Designing a nanobody against the anti-sigma F factor antagonist

Target, the anti-sigma F factor antagonist from Oscillospiraceae: MHFNFVIKKNTLIVKIVGELDHHSAGELREQLDSKIITEGISNLVFDLSDLVFMDSSGIGVIIGRYKLIKSLGGEVYIVSTSKNVDKLLSLSGIPDIIKVTKTYEETE

Starting nanobody binder, numbered sequentially along its chain: QVQLQESGGGLVQAGGSLRLSCVASGRPVSSLLMVWFRQAPGKERKFVAAIAEDWDSTAESVKGRFTISRDNAKNTVHLQMNSLKPEDTAVYYCHSRERYSRAQYWGKGTQVTVSS

In silico complex, binder last:
Amino acid sequence: MHFNFVIKKNTLIVKIVGELDHHSAGELREQLDSKIITEGISNLVFDLSDLVFMDSSGIGVIIGRYKLIKSLGGEVYIVSTSKNVDKLLSLSGIPDIIKVTKTYEETE
Amino acid sequence: QVQLQESGGGLVQAGGSLRLSCVASGRPVSSLLMVWFRQAPGKERKFVAAIAEDWDSTAESVKGRFTISRDNAKNTVHLQMNSLKPEDTAVYYCHSRERYSRAQYWGKGTQVTVSS
């Protein structure tokens, strides 16, 4: 797994590639929390278009950052163009609380 | 204006425990994101733990050993540090951030030294 960040004003975009599971979730969680806190981030975009696999640890990272951003008065979005990711998300219940879109423009 | 004052640092042997406190003034801690950072000599500041309403997070390197908590009545945030290791030696900083305004506040820090 690897990931990269893009900051646009007070929005942090994280692109995640590969597998988000119990082995990889801890590093992502720590770096997300550090970035959100130190860079004055209020809004968060998860780009999951190239995510291959996600388990309950990965779901926990997403939900935990949702709670953090909401406590700051901001919004969280998921961007995905992958049908496999759409299926993973629907089984998780995440779309019930986080808006899933196909483009970054829909997060603005 | 938010002012932050840390306390509870000191010298402790490896395996020991310390409890850090950060007292806030100016705003209720319940309305703030409250954070502990630490900085070892010659290193960058690193995230340790954070707490907000209905949420908390702890860095992977200290998970299971450190616990963050909040006492709204005393306007204080605590960091309970157990099973301390020499690598936990650092200056620990309290940090807070206001909702919506992005205003940030830092304490002066408290030294924690863990001897082997």
């Amino acid at each position: 797994m690897h990931f990269n960040f893009v900051i646009k004003k007070n929005t942090l975009i994280v692109k995640i590639v590969g597998e988000l599971d119990h082995h990889s979730a801890g590093e992502l969680r720590e770096q997300l929390d550090s970035k959100i806190i130190t860079e004055g981030i209020s809004n968060l975009v998860f780009d999951l278009s190239d995510l291959v696999f996600m388990d309950s640890s990965g779901i926990g990272v997403i939900i935990g950052r949702y709670k953090l951003i909401k406590s700051l008065g901001g919004e969280v979005y998921i961007v995905s163009t992958s049908k496999n990711v759409d299926k993973l998300l629907s089984l998780s219940g995440i779309p019930d609380i986080i808006k899933v879109t196909k483009t970054y423009e829909e997060t603005e | 204006q938010v002012q932050l004052q840390e306390s509870g640092g000191g010298l402790v042997q490896a395996g020991g425990s310390l409890r850090l406190s950060c007292v806030a003034s100016g705003r209720p801690v319940s309305s703030l994101l409250m954070v502990w950072f630490r900085q070892a000599p010659g290193k960058e500041r690193k995230f340790v733990a954070a707490i907000a309403e209905d949420w908390d997070s702890t860095a992977e390197s200290v998970k299971g050993r450190f616990t963050i908590s909040r006492d709204n009545a005393k306007n204080t945030v605590h960091l309970q540090m157990n099973s301390l290791k020499p690598e936990d030696t650092a200056v620990y900083y309290c940090h807070s951030r206001e909702r919506y305004s992005r205003a940030q506040y830092w304490g002066k820090g408290t030294q924690v030294t863990v001897s082997s």

All structures and binding outcomes here are predictions from computed models of the target and binder together, not measurements.

1. What would you expect the binder mutations L33Y in CDR1 and S57H in CDR2 to do to binding, if anything? Result: They are predicted to weaken it. Both introduce larger, aromatic side chains, but neither the starting design nor the mutant has a reliable placement on the target, so no contact explains the loss. The starting design remains the baseline, the design to beat.

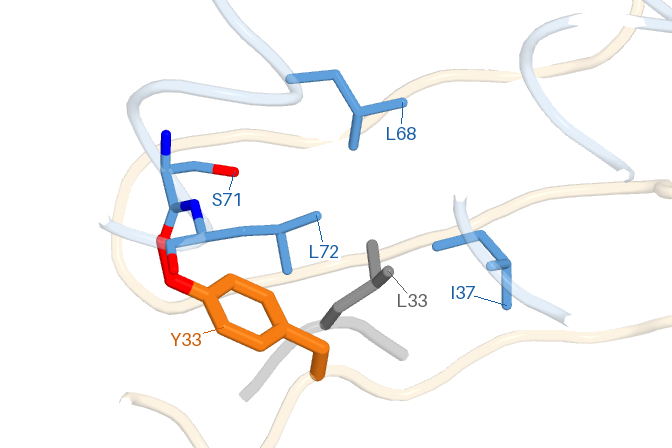
Binder mutation L33Y beside target I37, L68, S71 and L72, with the old side chain gray, the new one orange and target residues blue. Each close-up shows one of several predicted models, with close polar atoms joined by dashes; the description keeps to bonds found in a majority of the models.

2. Any binding benefit from R99M in CDR3? Result: None, it is a predicted liability. Methionine keeps a long, flexible side chain but gives up arginine's charge and hydrogen-bond donors. The binding geometry is still unresolved, so the cause is unclear, and R99 stays.

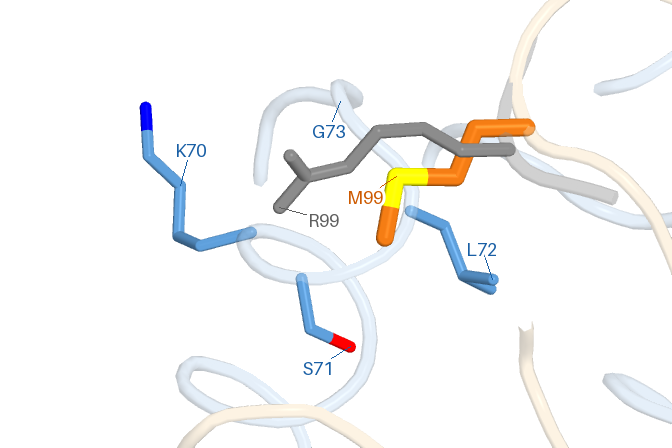
Binder mutation R99M with target K70, S71, L72 and G73.

3. Is the mutant with V35I in CDR1 and D54E in CDR2 predicted to improve on the baseline? Result: No, it is a step backward. Each mutation adds a carbon while preserving the side chain's character, hydrophobic at 35 and acidic at 54. Neither complex is modelled with enough certainty to show why this hurts, and both mutations are dropped.

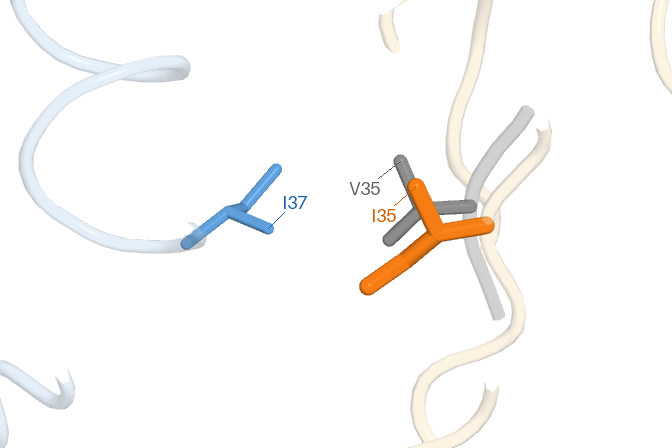
Binder mutation V35I with target I37.

4. Is the D54S mutant a stronger binder than the baseline? Result: No, it is predicted to be about equivalent. With a small, neutral serine replacing the CDR2 aspartate, the binder can now be placed on the target, but S54 only grazes target K67. The baseline keeps D54.

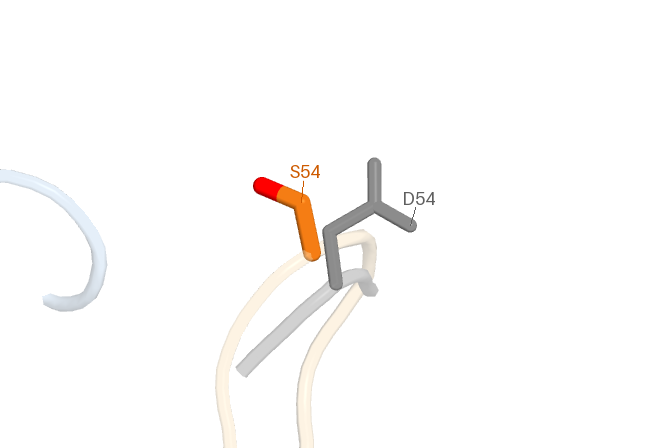
Binder mutation D54S, with no target residue near enough to draw.

5. Would W55Q in CDR2 strengthen how the binder grips the target? Result: No, it weakens the predicted grip. A polar amide replaces a broad aromatic ring, which may remove useful hydrophobic surface, though neither design has a dependable placement to confirm this. W55 stays.

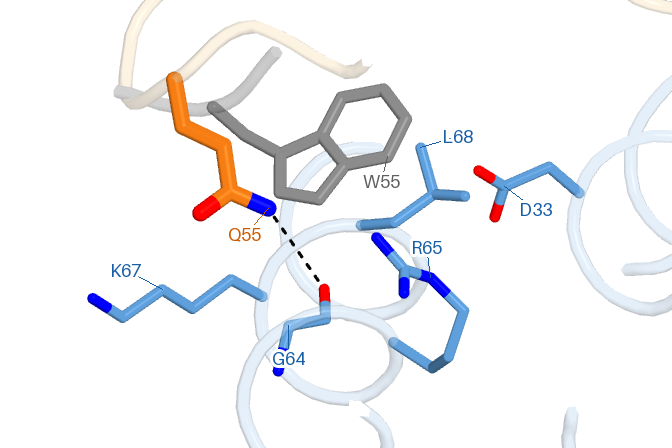
Binder mutation W55Q with target D33, G64, R65, K67 and L68.

6. What would you expect R102S in CDR3 to do to binding? Result: It is predicted to strengthen it. The binder now settles into a defined position, although S102 makes no lasting contact with the target. Removing a bulky, charged side chain may matter more than anything serine adds. R102S enters the baseline.

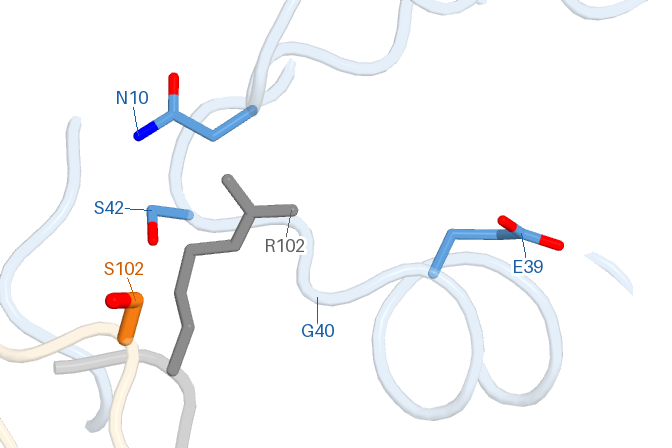
Binder mutation R102S with target N10, E39, G40 and S42.

7. Any binding benefit from A52L in CDR2? Result: Yes, a predicted benefit. Alanine only brushes target S71, whereas leucine rests against both S71 and L72, plausibly filling space beside that helix. Binder E53 gains a hydrogen bond to target S71, and binder E60 meets target G26. Binder L33 loses its packing with target L68 and L72, while binder Y100 trades a backbone hydrogen bond with L72 for packing. A52L is kept.

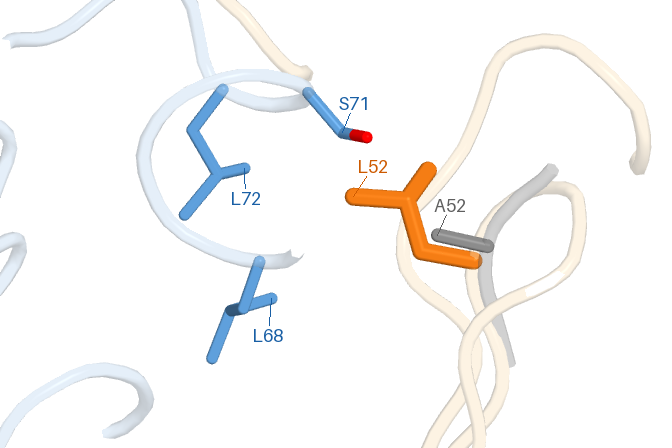
Binder mutation A52L with target L68, S71 and L72.

8. Is the T58I mutant predicted to improve on the baseline? Result: No, the two are roughly equal. Neither threonine nor the more hydrophobic isoleucine holds a contact with the target from this CDR2 position, which probably explains the indifference. T58 stays.

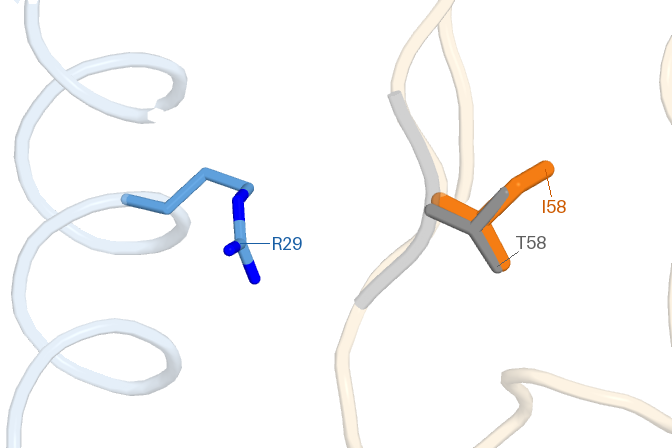
Binder mutation T58I with target R29.

9. Is the mutant with D56E in CDR2 and Q104S in CDR3 a stronger binder than the baseline? Result: Yes, it is predicted to be stronger. The acidic side chain lengthens and the polar one shrinks, but neither position engages the target consistently, before or after. The contacts leave the gain unexplained, and both mutations carry forward together.

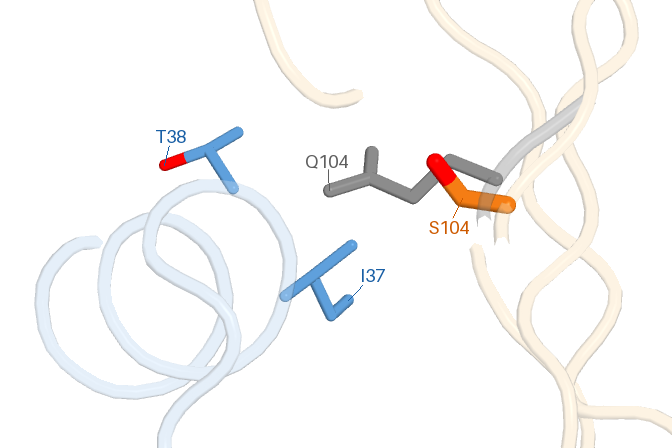
Binder mutation Q104S with target I37 and T38.

10. Would R99H and Y100K in CDR3 strengthen the binder's grip? Result: No, they weaken the modelled grip. Histidine preserves arginine's hydrogen bond to the backbone of target S71, adds one to target G73 and lies against target L72. Lysine keeps tyrosine's contact with G73 but loses L72, and binder W55 loses its packing with target G64. The lost packing may outweigh the gains, though neither mutation can be blamed alone. Both are dropped.

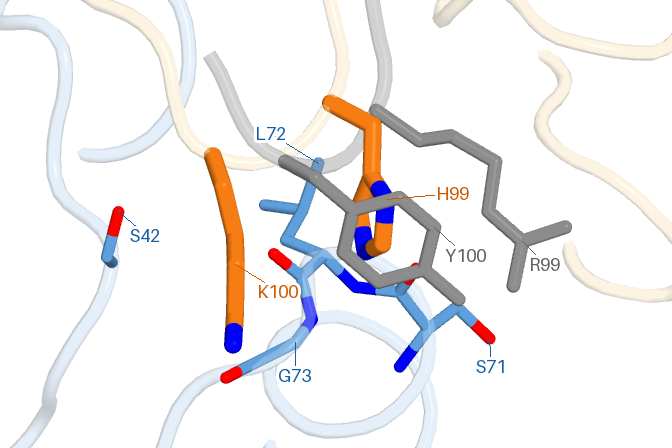
Binder mutations R99H and Y100K with target S42, S71, L72 and G73.

11. What would you expect from L33A in CDR1 together with E53N in CDR2? Result: Stronger predicted binding. Leucine only skims target I37 and L72, while the smaller alanine nestles against I37. Asparagine gives up glutamate's marginal contact with target S71. Binder F37 and F47 leave I37, and F47 meets target S34. Binder W55 shifts its packing from target G64 to I37, and binder H95 meets target T38. This suggests a better overall seating on the helix, and both mutations are kept.

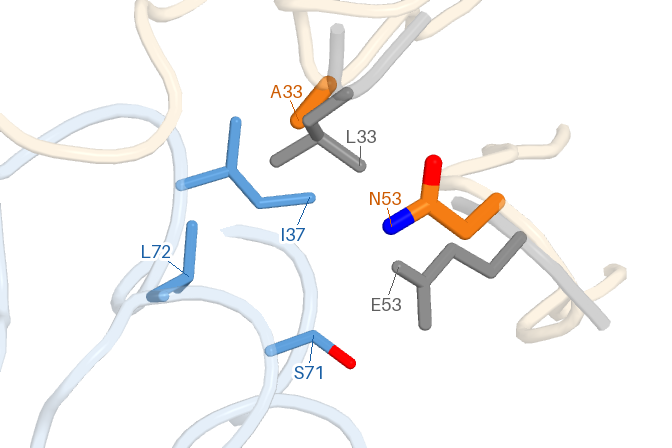
Binder mutations L33A and E53N with target I37, S71 and L72.

12. Any binding benefit from S57N in CDR2 with Y100F in CDR3? Result: None, the pair is a large predicted liability. Asparagine retains serine's hydrogen bond to target D33 and adds contact with target R29, while phenylalanine lies against target L72 and G73 as tyrosine does. These contacts do not explain the drop. Crowding at 57 or the missing hydroxyl at 100 could contribute, and the baseline stands.

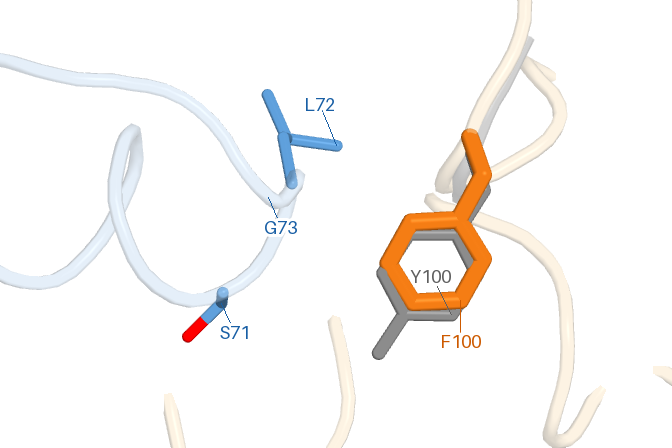
Binder mutation Y100F with target S71, L72 and G73.

13. Is the L52F mutant predicted to improve on the baseline? Result: No, it is a large step backward. Both CDR2 side chains sit against target S71 and L72, and binder R99 even gains contact with L72, so no lost contact accounts for it. Since leucine beats both alanine and phenylalanine, the site probably suits a medium, branched side chain better than a rigid ring. L52 stays.

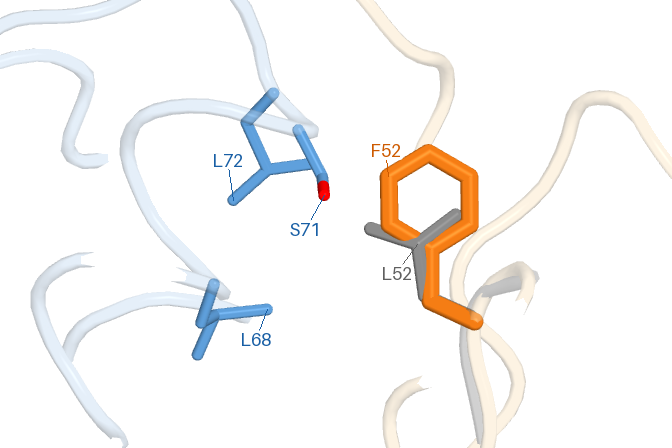
Binder mutation L52F with target L68, S71 and L72.

14. Is the R99P mutant a stronger binder than the baseline? Result: Yes, it is computed to be stronger. Arginine's hydrogen bond to the backbone of target S71 gives way to proline packing against target L72. Binder Y100 exchanges its own packing with L72 for a backbone-to-backbone hydrogen bond, binder R97 bonds to the backbone of target I37, and binder W106 meets target T38. Proline may hold CDR3 in a helpful shape, a constraint that methionine and histidine cannot supply. R99P is kept.

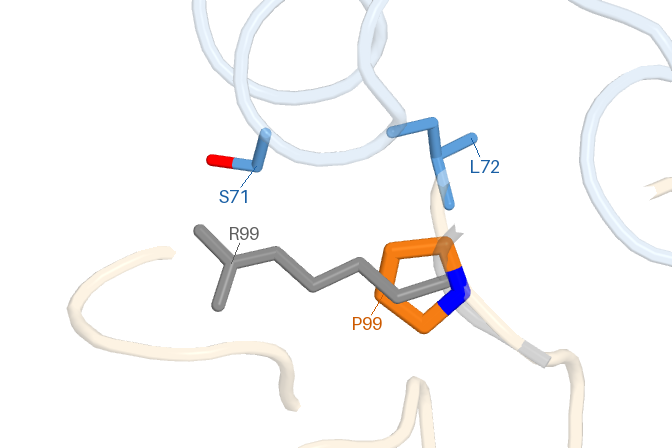
Binder mutation R99P with target S71 and L72.

15. Would S102T in CDR3 strengthen the grip? Result: No, the predicted grip weakens. Serine scarcely reaches target G40, while threonine, with its extra methyl group, presses against it. Serine also outperforms arginine here, so the space beside this target loop seems to favor a small residue. S102 stays.

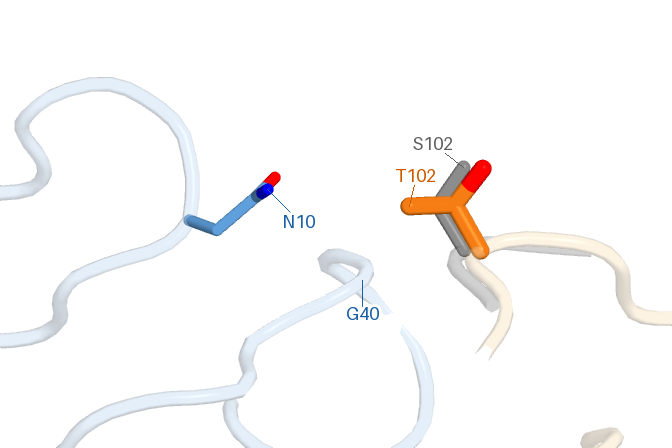
Binder mutation S102T with target N10 and G40.

16. What would you expect V35A in CDR1 and E98I in CDR3 to do? Result: They are predicted to strengthen binding. Alanine loses valine's packing against target I37, and position 98 has no persistent target contact in either form. Binder R97 also loses its packing and hydrogen bond with I37, while binder S102 settles against target G40. The contacts do not readily explain the gain, and both mutations join the baseline.

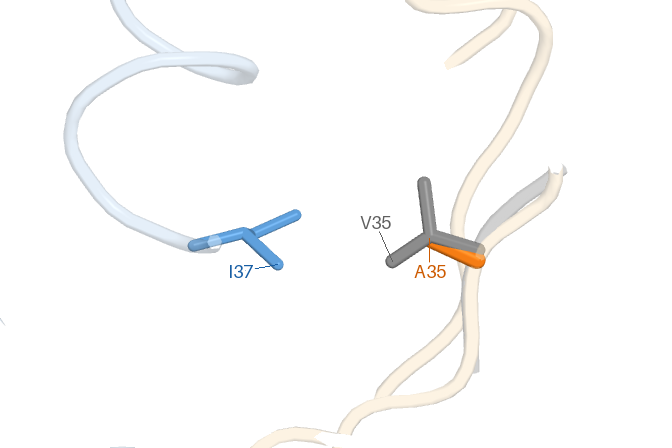
Binder mutation V35A with target I37.

17. Any binding benefit from A59H in CDR2 with R97I in CDR3? Result: None, they are a severe predicted liability. In the baseline, A59 fits against target E30, while R97 hydrogen-bonds to the backbone of target I36 and I41 and lies against target G40 and L72. The mutant can no longer be placed reliably. Isoleucine's side chain cannot donate those bonds, and histidine may crowd E30, but their effects cannot be separated. Both are dropped.

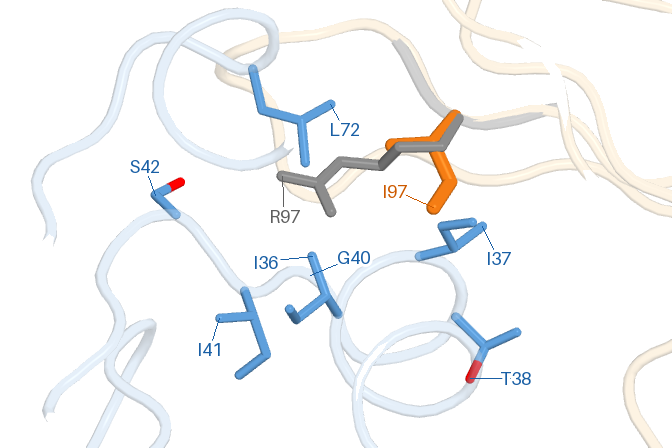
Binder mutation R97I, overlaid on the earlier design's pose, with target I36, I37, T38, G40, I41, S42 and L72.

The best design is mutant 16, which is predicted to bind far better than the start and has a confidently modelled interface. It carries L33A, V35A, A52L, E53N, D56E, E98I, R99P, R102S and Q104S.

Its sequence is: QVQLQESGGGLVQAGGSLRLSCVASGRPVSSLAMAWFRQAPGKERKFVAAILNDWESTAESVKGRFTISRDNAKNTVHLQMNSLKPEDTAVYYCHSRIPYSSASYWGKGTQVTVSS

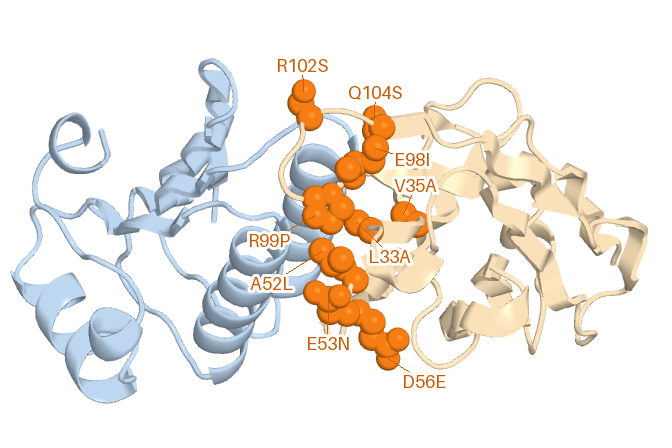
The whole final complex, with the target pale blue, the binder pale orange and side chains that differ from the start as orange spheres.

The predictions favor a binder that covers the target's helical I37, L68 and L72 with hydrophobic side chains: a broad aromatic at 55, leucine at 52 and proline at 99. Binder rings F37, F47, H95 and W106 extend this cover along the target helix from E30 to T38, with the small binder A59 against E30.

The favored polar contacts join binder S57 to target D33, binder E60 to target R29 by a salt bridge, and binder R97 to the backbone of target I36 and I41. Binder Y100 pairs its backbone with target L72, and a small serine at 102 suits the loop at target G40. Binder K63 sits near the like-charged R29, but changing it is untested.

The predictions argue against phenylalanine at 52, glutamine at 55, methionine at 99, and threonine or arginine at 102. Among paired mutations, they most strongly disfavor S57N with Y100F and A59H with R97I. Overall, they favor side chains sized to fit their sites, since added contact alone does not reliably improve modelled binding.